Substitutions in a nanobody against a Bacteroidales response regulatory domain-containing protein

The target was a response regulatory domain-containing protein from Bacteroidales.

Target sequence: MEAAPNWSGKIILVVEDDKFTSFIIQNFLQKTQATIYSASNGEQAVELALKHQPDVILMDIKMPGISGIEATQRIREYMPNTIIIAQTAFVSETDKANAINAGCNEFITKPLSSEKVLGTIARYL

Starting nanobody, numbered sequentially along the chain: EVQLQASGGGLVQAGGSLRLSCAASGRISSNNLFAWFRQAPGKEREFVTAIIWSGSYTSYTDSVKGRFTISRDNAKNTVYLEMNSLKPEDTAVYYCATLGLSDPITYNVAELIQYWGQGTQVTVSS

Folding the sequences together gives this model.
């Protein structure tokens, strides 16, 4: 975990409504050389996903407005193969099943760490 | 042990300016994320701005964009917050915080508060 992976040419979309949390996640990614876009709500997440065609989306499941589940469903209508990794503070089997059924590939529980974020993304890139 | 000391607060009229400083004691040179939070009376502590040391990335909460600027001085291990066009709603105790890049980093607001030290009072009169 000491060396950051090299994801030059890769695009990652971070979806998180809390500005500080979004900034922390972007800090975890800064050394990877990936191109990072951020969305602060589910509607913006759908818009940026379609516009930029990210390789990976980190999707906060609980957001005001449309949820990360609904955003994932909308993105899947157009992008069946994009890697969507859910993030959440709560892990019940029902919540996990809902995320997978909506089209998420993976699940990361809060609190986040650079090890969790980078390690999970690395399995798909 | 690392202690962060925020300073530079005071009383200022609306429309005025202040510069806050956040100085570290101890060993924080490996830390690469610095942030300012504030807490108004009766409210929860809220994010104001942050800077990533190595990438020069900044982020601002919407209510301060265009008025506040975060910066750093690598030689002094000091982070600054330039506050311009101050409004009464900016009245709060301002706290600085830092996070290291050491893996694994656990995000927990309560633990960040324990590492922040004393805040500095900013009072903006109308």
């Amino acid at each position: 975990m000491e060396a950051a992976p090299n994801w030059s040419g890769k695009i990652i979309l971070v979806v998180e409504d809390d500005k500080f949390t979004s900034f922390i996640i972007q800090n975890f990614l800064q050394k990877t050389q990936a191109t990072i876009y951020s969305a602060s709500n589910g509607e913006q997440a759908v818009e940026l996903a379609l516009k930029h065609q990210p390789d990976v989306i980190l999707m906060d499941i609980k957001m005001p407005g449309i949820s990360g589940i609904e955003a994932t469903q909308r993105i899947r209508e157009y992008m069946p193969n994009t890697i969507i990794i859910a993030q959440t503070a709560f892990v019940s089997e029902t919540d996990k099943a809902n995320a997978i059924n909506a089209g998420c590939n993976e699940f990361i529980t809060k609190p986040l760490s650079s090890e969790k974020v980078l390690g999970t993304i690395a399995r798909y890139l | 042990e690392v202690q962060l000391q925020a300073s530079g607060g005071g009383l200022v009229q609306a429309g005025g300016s202040l510069r806050l400083s956040c100085a570290a004691s101890g060993r924080i040179s490996s830390n690469n994320l610095f942030a300012w939070f504030r807490q108004a009376p009766g409210k929860e502590r809220e994010f104001v701005t942050a800077i990533i040391w190595s990438g020069s990335y900044t982020s601002y909460t919407d209510s301060v964009k265009g008025r506040f600027t975060i910066s750093r001085d690598n030689a002094k291990n000091t982070v600054y917050l330039e506050m311009n066009s101050l409004k009464p709603e900016d009245t709060a105790v301002y706290y600085c915080a830092t996070l290291g890049l050491s893996d694994p980093i656990t995000y927990n607001v309560a633990e960040l508060i324990q590492y922040w030290g004393q805040g500095t009072q900013v009072t903006v009169s109308s």

All structures and binding effects here were computed, not measured, and may be mistaken.

The first mutant had arginine in place of binder Leu33, proline for Ala50, aspartate for Ser54 and valine for Ile105. On the target, Leu33 had touched Phe23 and Ile24, Ala50 had met Phe23, Ser54 had grazed Gln30, and Ile105 had rested on Phe28. In silico, these substitutions lowered affinity relative to the starting nanobody, which remained the working design. No reliable pose emerged, though a charge beside hydrophobic residues may have been costly.

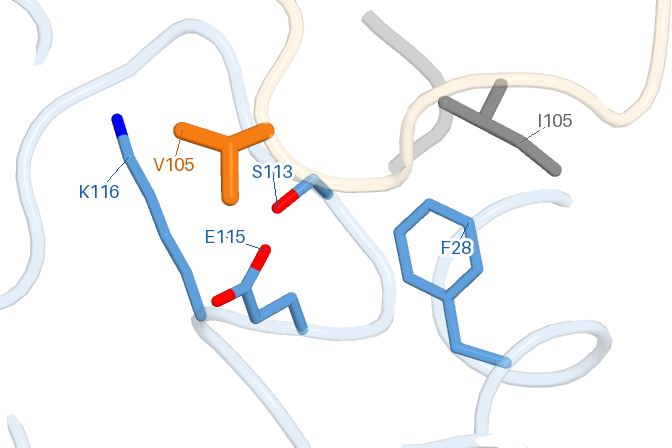
Valine (orange) in place of Ile105 (gray), overlaid on the earlier pose, with target Phe28, Ser113 and Glu115 (blue). The close-ups each come from a single predicted structure, whose polar contacts are dashed; the description keeps to bonds found in a majority of the models.

Next, tyrosine replaced Ser54, near target Gln30, and methionine replaced Leu99, which had lain against target Ile24. With both introduced, predicted affinity fell. The binder could not be placed with confidence, so no contacts explained the loss.

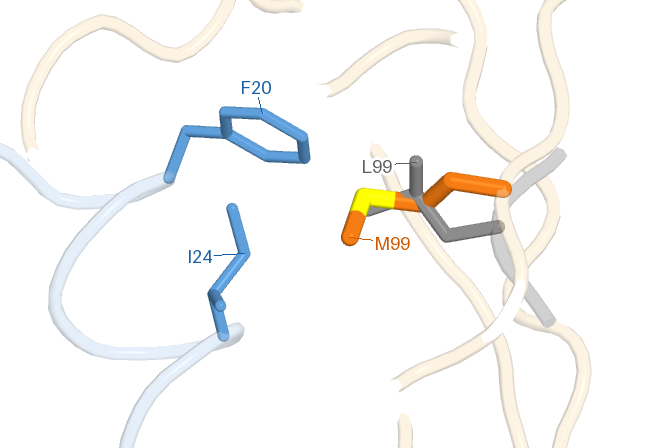
Methionine in place of Leu99, on the earlier pose, with target Phe20 and Ile24.

Leucine went in place of Asn32, which had no stable contact, and arginine in place of Ser59, which had touched target Phe23. Introducing them decreased modelled affinity. The pose was uncertain, but arginine may have been too bulky beside that ring.

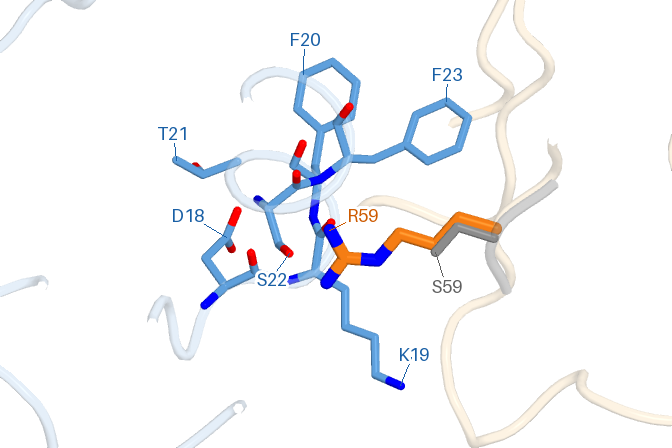
Arginine in place of Ser59, on the earlier pose, with target Lys19, Phe20 and Phe23.

Aspartate replaced Thr58, at the edge of target Phe23, and asparagine replaced Ile105, on target Phe28. The prediction was a binder about on par with the working design, which was retained. In a shifted pose, Asp58 still grazed Phe23, Asn105 brushed target Ser113 and Glu115, and binder Tyr57 reached target Gln30. Isoleucine's contact seemed replaceable.

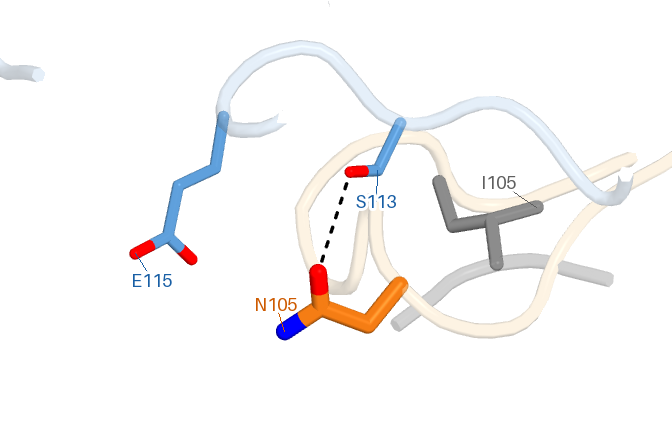
Asparagine in place of Ile105, on the new pose, with target Ser113 and Glu115.

Tyrosine in place of Ser54 was then paired with leucine in place of Asp103. The serine had skimmed target Gln30, and the aspartate target Met1 and Ser114. The pair impaired predicted binding and gave no dependable pose. Both mutants containing Tyr54 had lost ground, though neither isolated it.

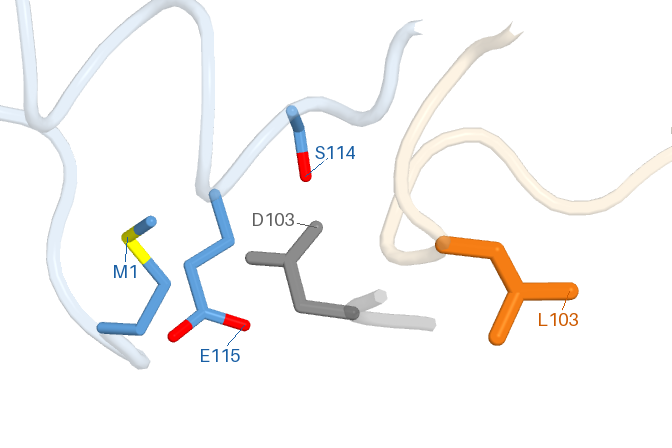
Leucine in place of Asp103, on the earlier pose, with target Met1, Ser114 and Glu115.

Glutamine replaced Asn32, which lacked a steady partner, and arginine replaced Tyr57, which had leaned on target Phe23. The computed consequence for complex formation was a gain, and this became the working design. Arg57 kept Phe23, met target Gln30 and hydrogen-bonded to target Asn27, which binder Leu101 now also touched. Gln32 made no lasting contact. Arginine's long stem and polar tip plausibly suited a ring flanked by amides, although it was not tested alone.

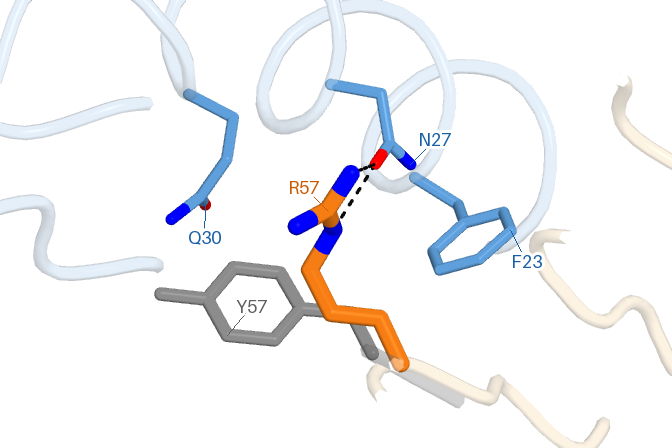
Arginine in place of Tyr57, with target Phe23, Asn27 and Gln30.

In the binder's CDR3 loop, leucine replaced Pro104, which had no regular contact, and tyrosine replaced Thr106, which had grazed target Ser113. In silico, affinity was little altered, and the pair was set aside. The pose moved, with Leu104 against target Phe28 and Tyr106 just reaching target Pro111 and Leu112. The added contact apparently brought no net benefit.

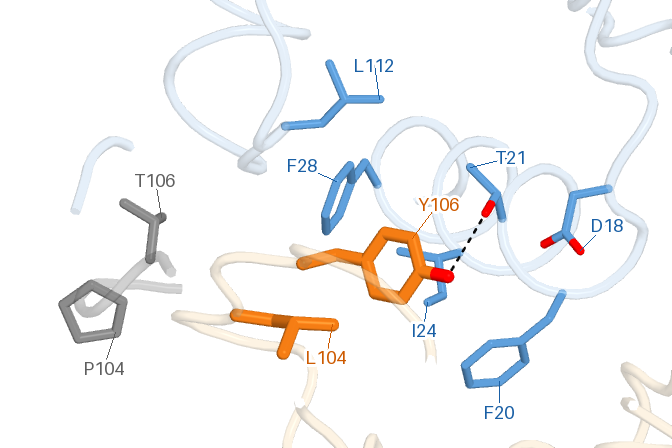
Tyrosine for Thr106 and leucine for Pro104, on the new pose, with target Ile24, Phe28 and Leu112.

The next mutant had tyrosine in place of Ile52, glycine for Ser59, and valine for both Leu101 and Ile113. Ile52 and Ser59 had touched target Phe23, Ile52 and Leu101 had touched target Asn27, and Ile113 had no steady partner. With these introduced, predicted affinity fell sharply. No trustworthy pose resulted, and disturbing three neighbors of one target helix may have spoiled the fit.

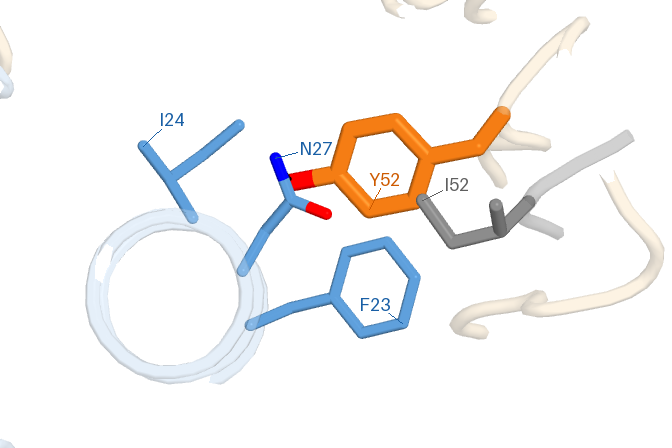
Tyrosine in place of Ile52, with target Phe23, Ile24 and Asn27.

Tryptophan replaced Arg57, the partner of target Phe23, Asn27 and Gln30, and isoleucine replaced Tyr107, which had brushed target Leu112 and Ser113. Introducing them greatly decreased computed affinity. The pose was unresolved, but losing arginine's hydrogen bond could have contributed.

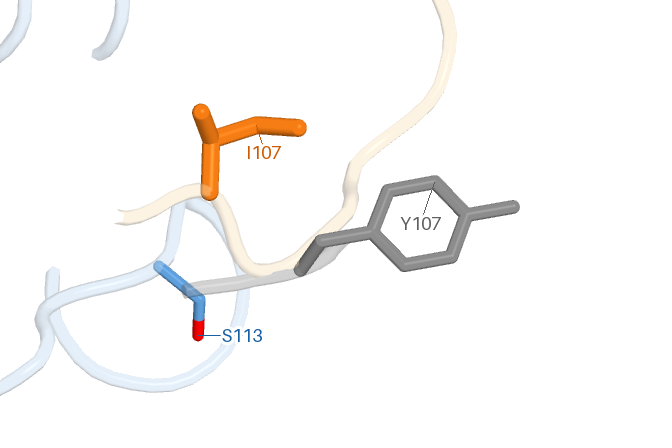
Isoleucine in place of Tyr107, on the earlier pose, with target Ser113.

Leucine for Pro104 and tyrosine for Thr106 returned, alongside threonine in place of Ile105 and proline in place of Val109. In the working design, none of the four had a steady contact beyond Thr106 grazing target Ser113. The prediction was a better binder, and all four were carried forward.

In a shifted pose, Tyr106 lay against target Ile24, Phe28 and Leu112, with a backbone-to-backbone hydrogen bond to Leu112. Pro109 covered target Phe20, Thr21 and Ile24. Thr105 met target Pro111, binder Tyr107 gained target Lys110 and Pro111, and Leu104 made only glancing contacts. Since Leu104 and Tyr106 had been neutral as a pair, Thr105, Pro109 or both probably helped seat the loop on this largely hydrophobic surface.

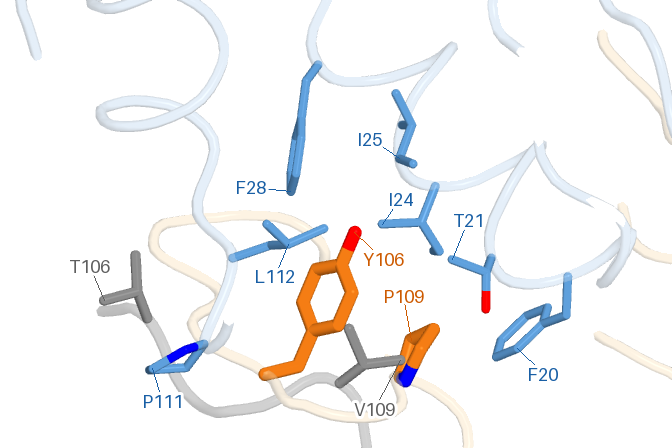
Tyrosine for Thr106 and proline for Val109, on the new pose, with target Phe20, Ile24, Phe28 and Leu112.

Proline then replaced Ser59, on target Phe23, and histidine replaced Tyr106, on target Ile24, Phe28 and Leu112. The pair severely impaired modelled binding. Pro59 kept Phe23, but His106 merely grazed target Pro111, without the backbone bond. Despite some new contacts elsewhere, binder Arg57 lost Phe23 and Tyr107 lost Pro111. The smaller, more polar histidine probably filled tyrosine's site poorly, though proline may have shared the blame.

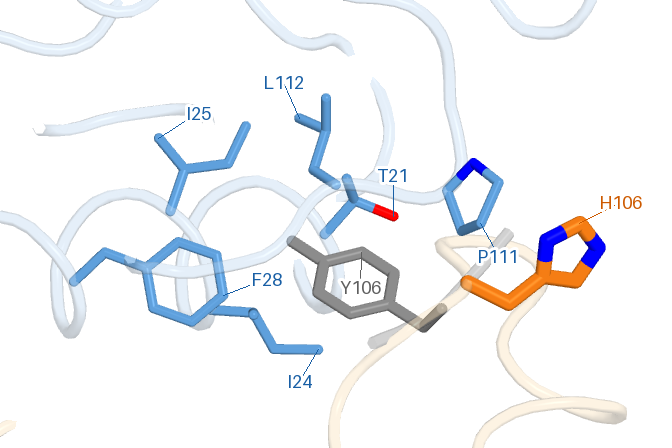
Histidine in place of Tyr106, with target Ile24, Phe28, Pro111 and Leu112.

Aspartate went in place of Gly100, which had no stable contact, and asparagine in place of Asp103, which had skimmed target Met1. The predicted effect on complex formation was a gain, and both joined the working design. Neither new residue held onto the target, while binder Leu101 gained target Ile24 and binder Lys65 came near the like-charged target Lys19. Direct contacts did not explain the gain, though replacing glycine might have steadied the loop.

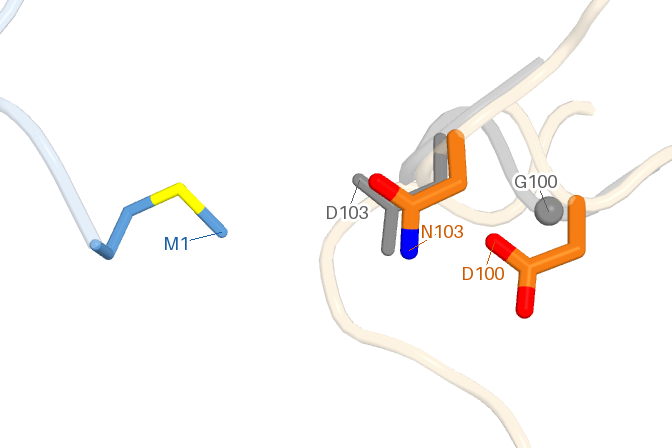
Asparagine for Asp103 and aspartate for Gly100, with target Met1.

Serine replaced Leu33, by now against target Phe20, Phe23 and Ile24, and tryptophan replaced Ala50, on Phe23. In silico, this lowered affinity steeply. No reliable pose was found. Serine may have removed central hydrophobic packing, and tryptophan may have overfilled alanine's space.

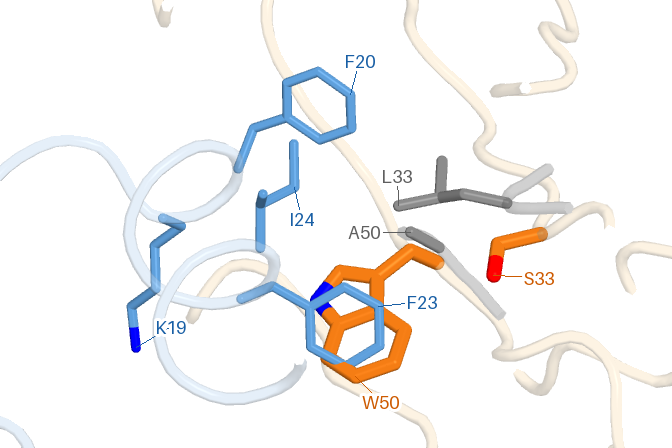
Serine for Leu33 and tryptophan for Ala50, on the earlier pose, with target Phe20, Phe23 and Ile24.

Another mutant had phenylalanine in place of Arg57, arginine for Thr105, glycine for Tyr107 and isoleucine for Ala110. On the target, Arg57 had engaged Phe23, Asn27 and Gln30, Thr105 had met Pro111, Tyr107 had covered Lys110 and Pro111, and Ala110 had touched Phe20. With these introduced, computed affinity fell far. Phe57 packed broadly but made no hydrogen bond, the other three barely reached the target, and binder Tyr106 lost target Ile24 and Phe28. A loosened CDR3 was a plausible cause.

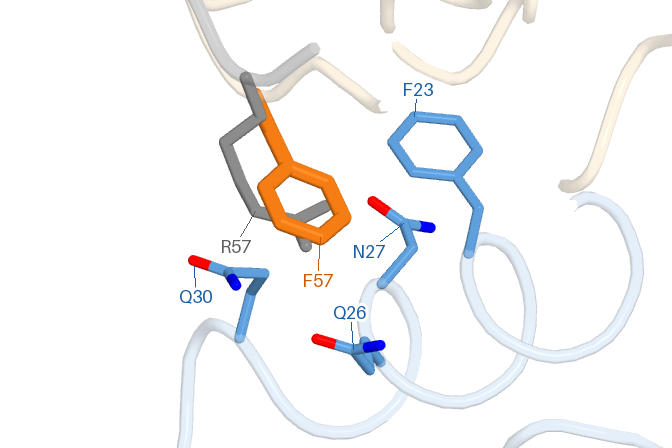
Phenylalanine in place of Arg57, with target Phe23, Gln26, Asn27 and Gln30.

Threonine replaced Ser59, on target Phe23, and phenylalanine replaced Pro109, on target Phe20, Thr21 and Ile24. Introducing them decreased predicted affinity. Both kept those partners, but binder Arg57 lost its bond to target Asn27, and Tyr106 lost Ile24. The extra bulk may have displaced these other contacts.

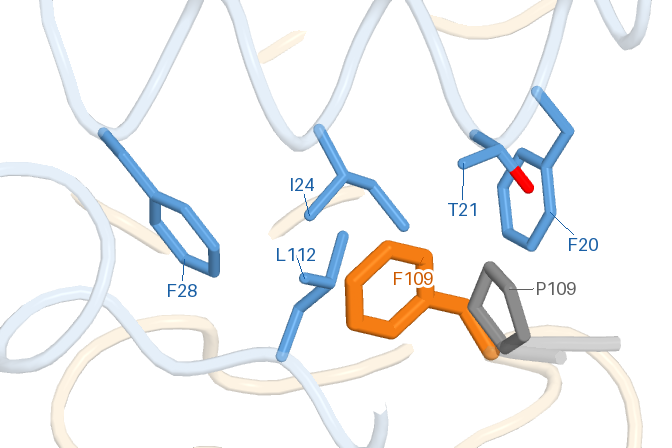
Phenylalanine in place of Pro109, with target Phe20, Thr21 and Ile24.

Valine replaced Arg57, which had spanned target Phe23, Asn27 and Gln30, and proline replaced Tyr107, on target Lys110 and Pro111. The prediction was a much poorer binder than the working design. Val57 retained only Phe23, Pro107 retained only Pro111, and binder Ala110 left target Phe20. Both side chains were probably too short to reach the remaining partners.

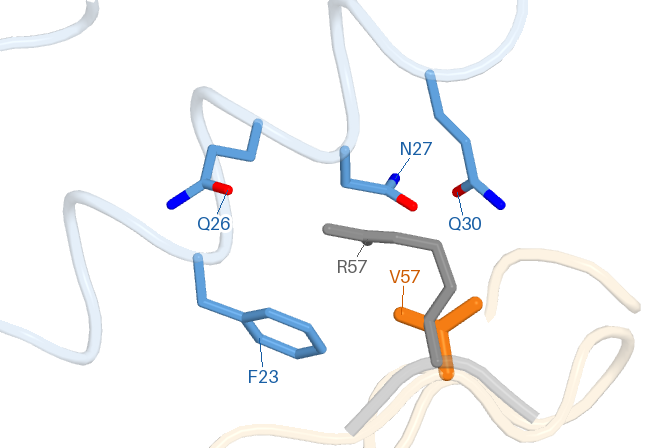
Valine in place of Arg57, with target Phe23, Asn27 and Gln30.

Aspartate went in place of Arg57, at the same site, and tyrosine in place of Leu101, which had touched target Ile24 and Asn27. The pair impaired computed binding. Asp57 kept target Phe23 and hydrogen-bonded to target Gln30 instead of Asn27. Tyr101 kept only Asn27, and binder Leu33 lost Phe23. The new bond apparently did not repay the lost contacts.

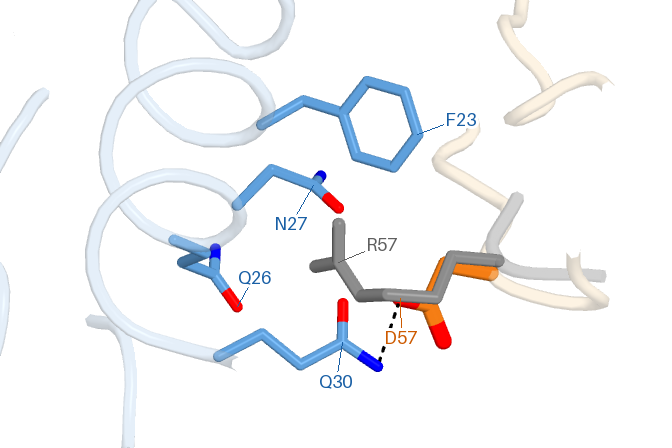
Aspartate in place of Arg57, with target Phe23, Asn27 and Gln30.

Glutamine replaced Tyr106, on target Ile24, Phe28 and Leu112, and valine replaced Tyr107, on target Lys110 and Pro111. The modelled consequence for complex formation was a large loss. Val107 took over Tyr106's site and backbone bond, leaving Gln106 with faint contacts. Binder Thr105 traded Pro111 for a backbone bond to target Ser114, and Arg57 lost its bond to target Asn27. The loop seemed to have slipped by one residue, with valine unable to stand in for two aromatic rings.

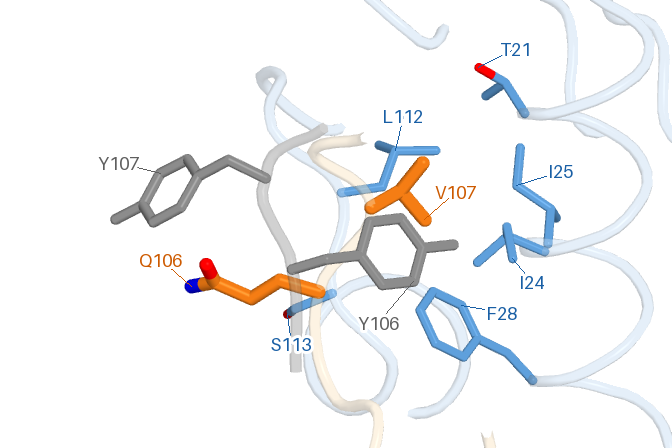
Valine for Tyr107 and glutamine for Tyr106, on the new pose, with target Ile24, Phe28 and Leu112.

The best design overall carried Gln32, Arg57, Asp100, Asn103, Leu104, Thr105, Tyr106 and Pro109. It was predicted to bind far better than the starting nanobody, with a confidently modelled interface.

Final sequence: EVQLQASGGGLVQAGGSLRLSCAASGRISSNQLFAWFRQAPGKEREFVTAIIWSGSRTSYTDSVKGRFTISRDNAKNTVYLEMNSLKPEDTAVYYCATLDLSNLTYYNPAELIQYWGQGTQVTVSS

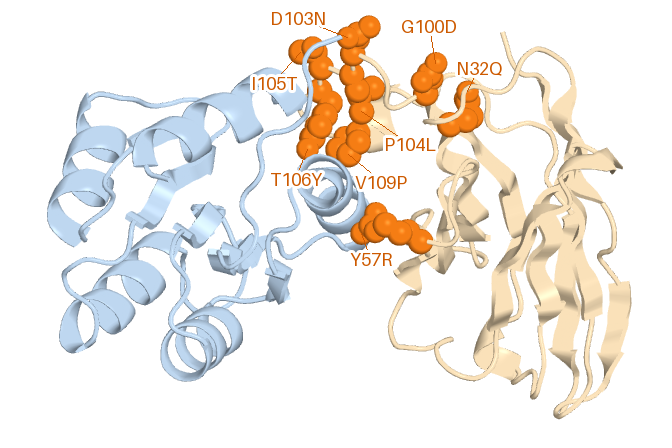
The whole final complex, with the target pale blue, the binder pale orange and the substituted side chains as orange spheres.

The predictions favored hydrophobic cover for the target helix bearing Phe20, Phe23 and Ile24, supplied largely by binder Leu33, Phe37, Phe47, Ile52, Leu99, Leu101 and Ile113, with compact residues at binder positions 50, 59, 109 and 110. At binder position 57 they favored arginine, long enough to lie on Phe23 while bonding to target Asn27. Binder Asp62 provided a salt bridge to target Lys19. In CDR3 they favored two aromatic rings, accompanied by Thr105 and Pro109: Tyr106 against target Ile24, Phe28 and Leu112, and Tyr107 against target Lys110 and Pro111. They disfavored mutants that made binder position 33 polar, enlarged the compact residues, replaced Arg57 or shrank either tyrosine. Because substitutions always came in groups, each of these preferences remained an inference.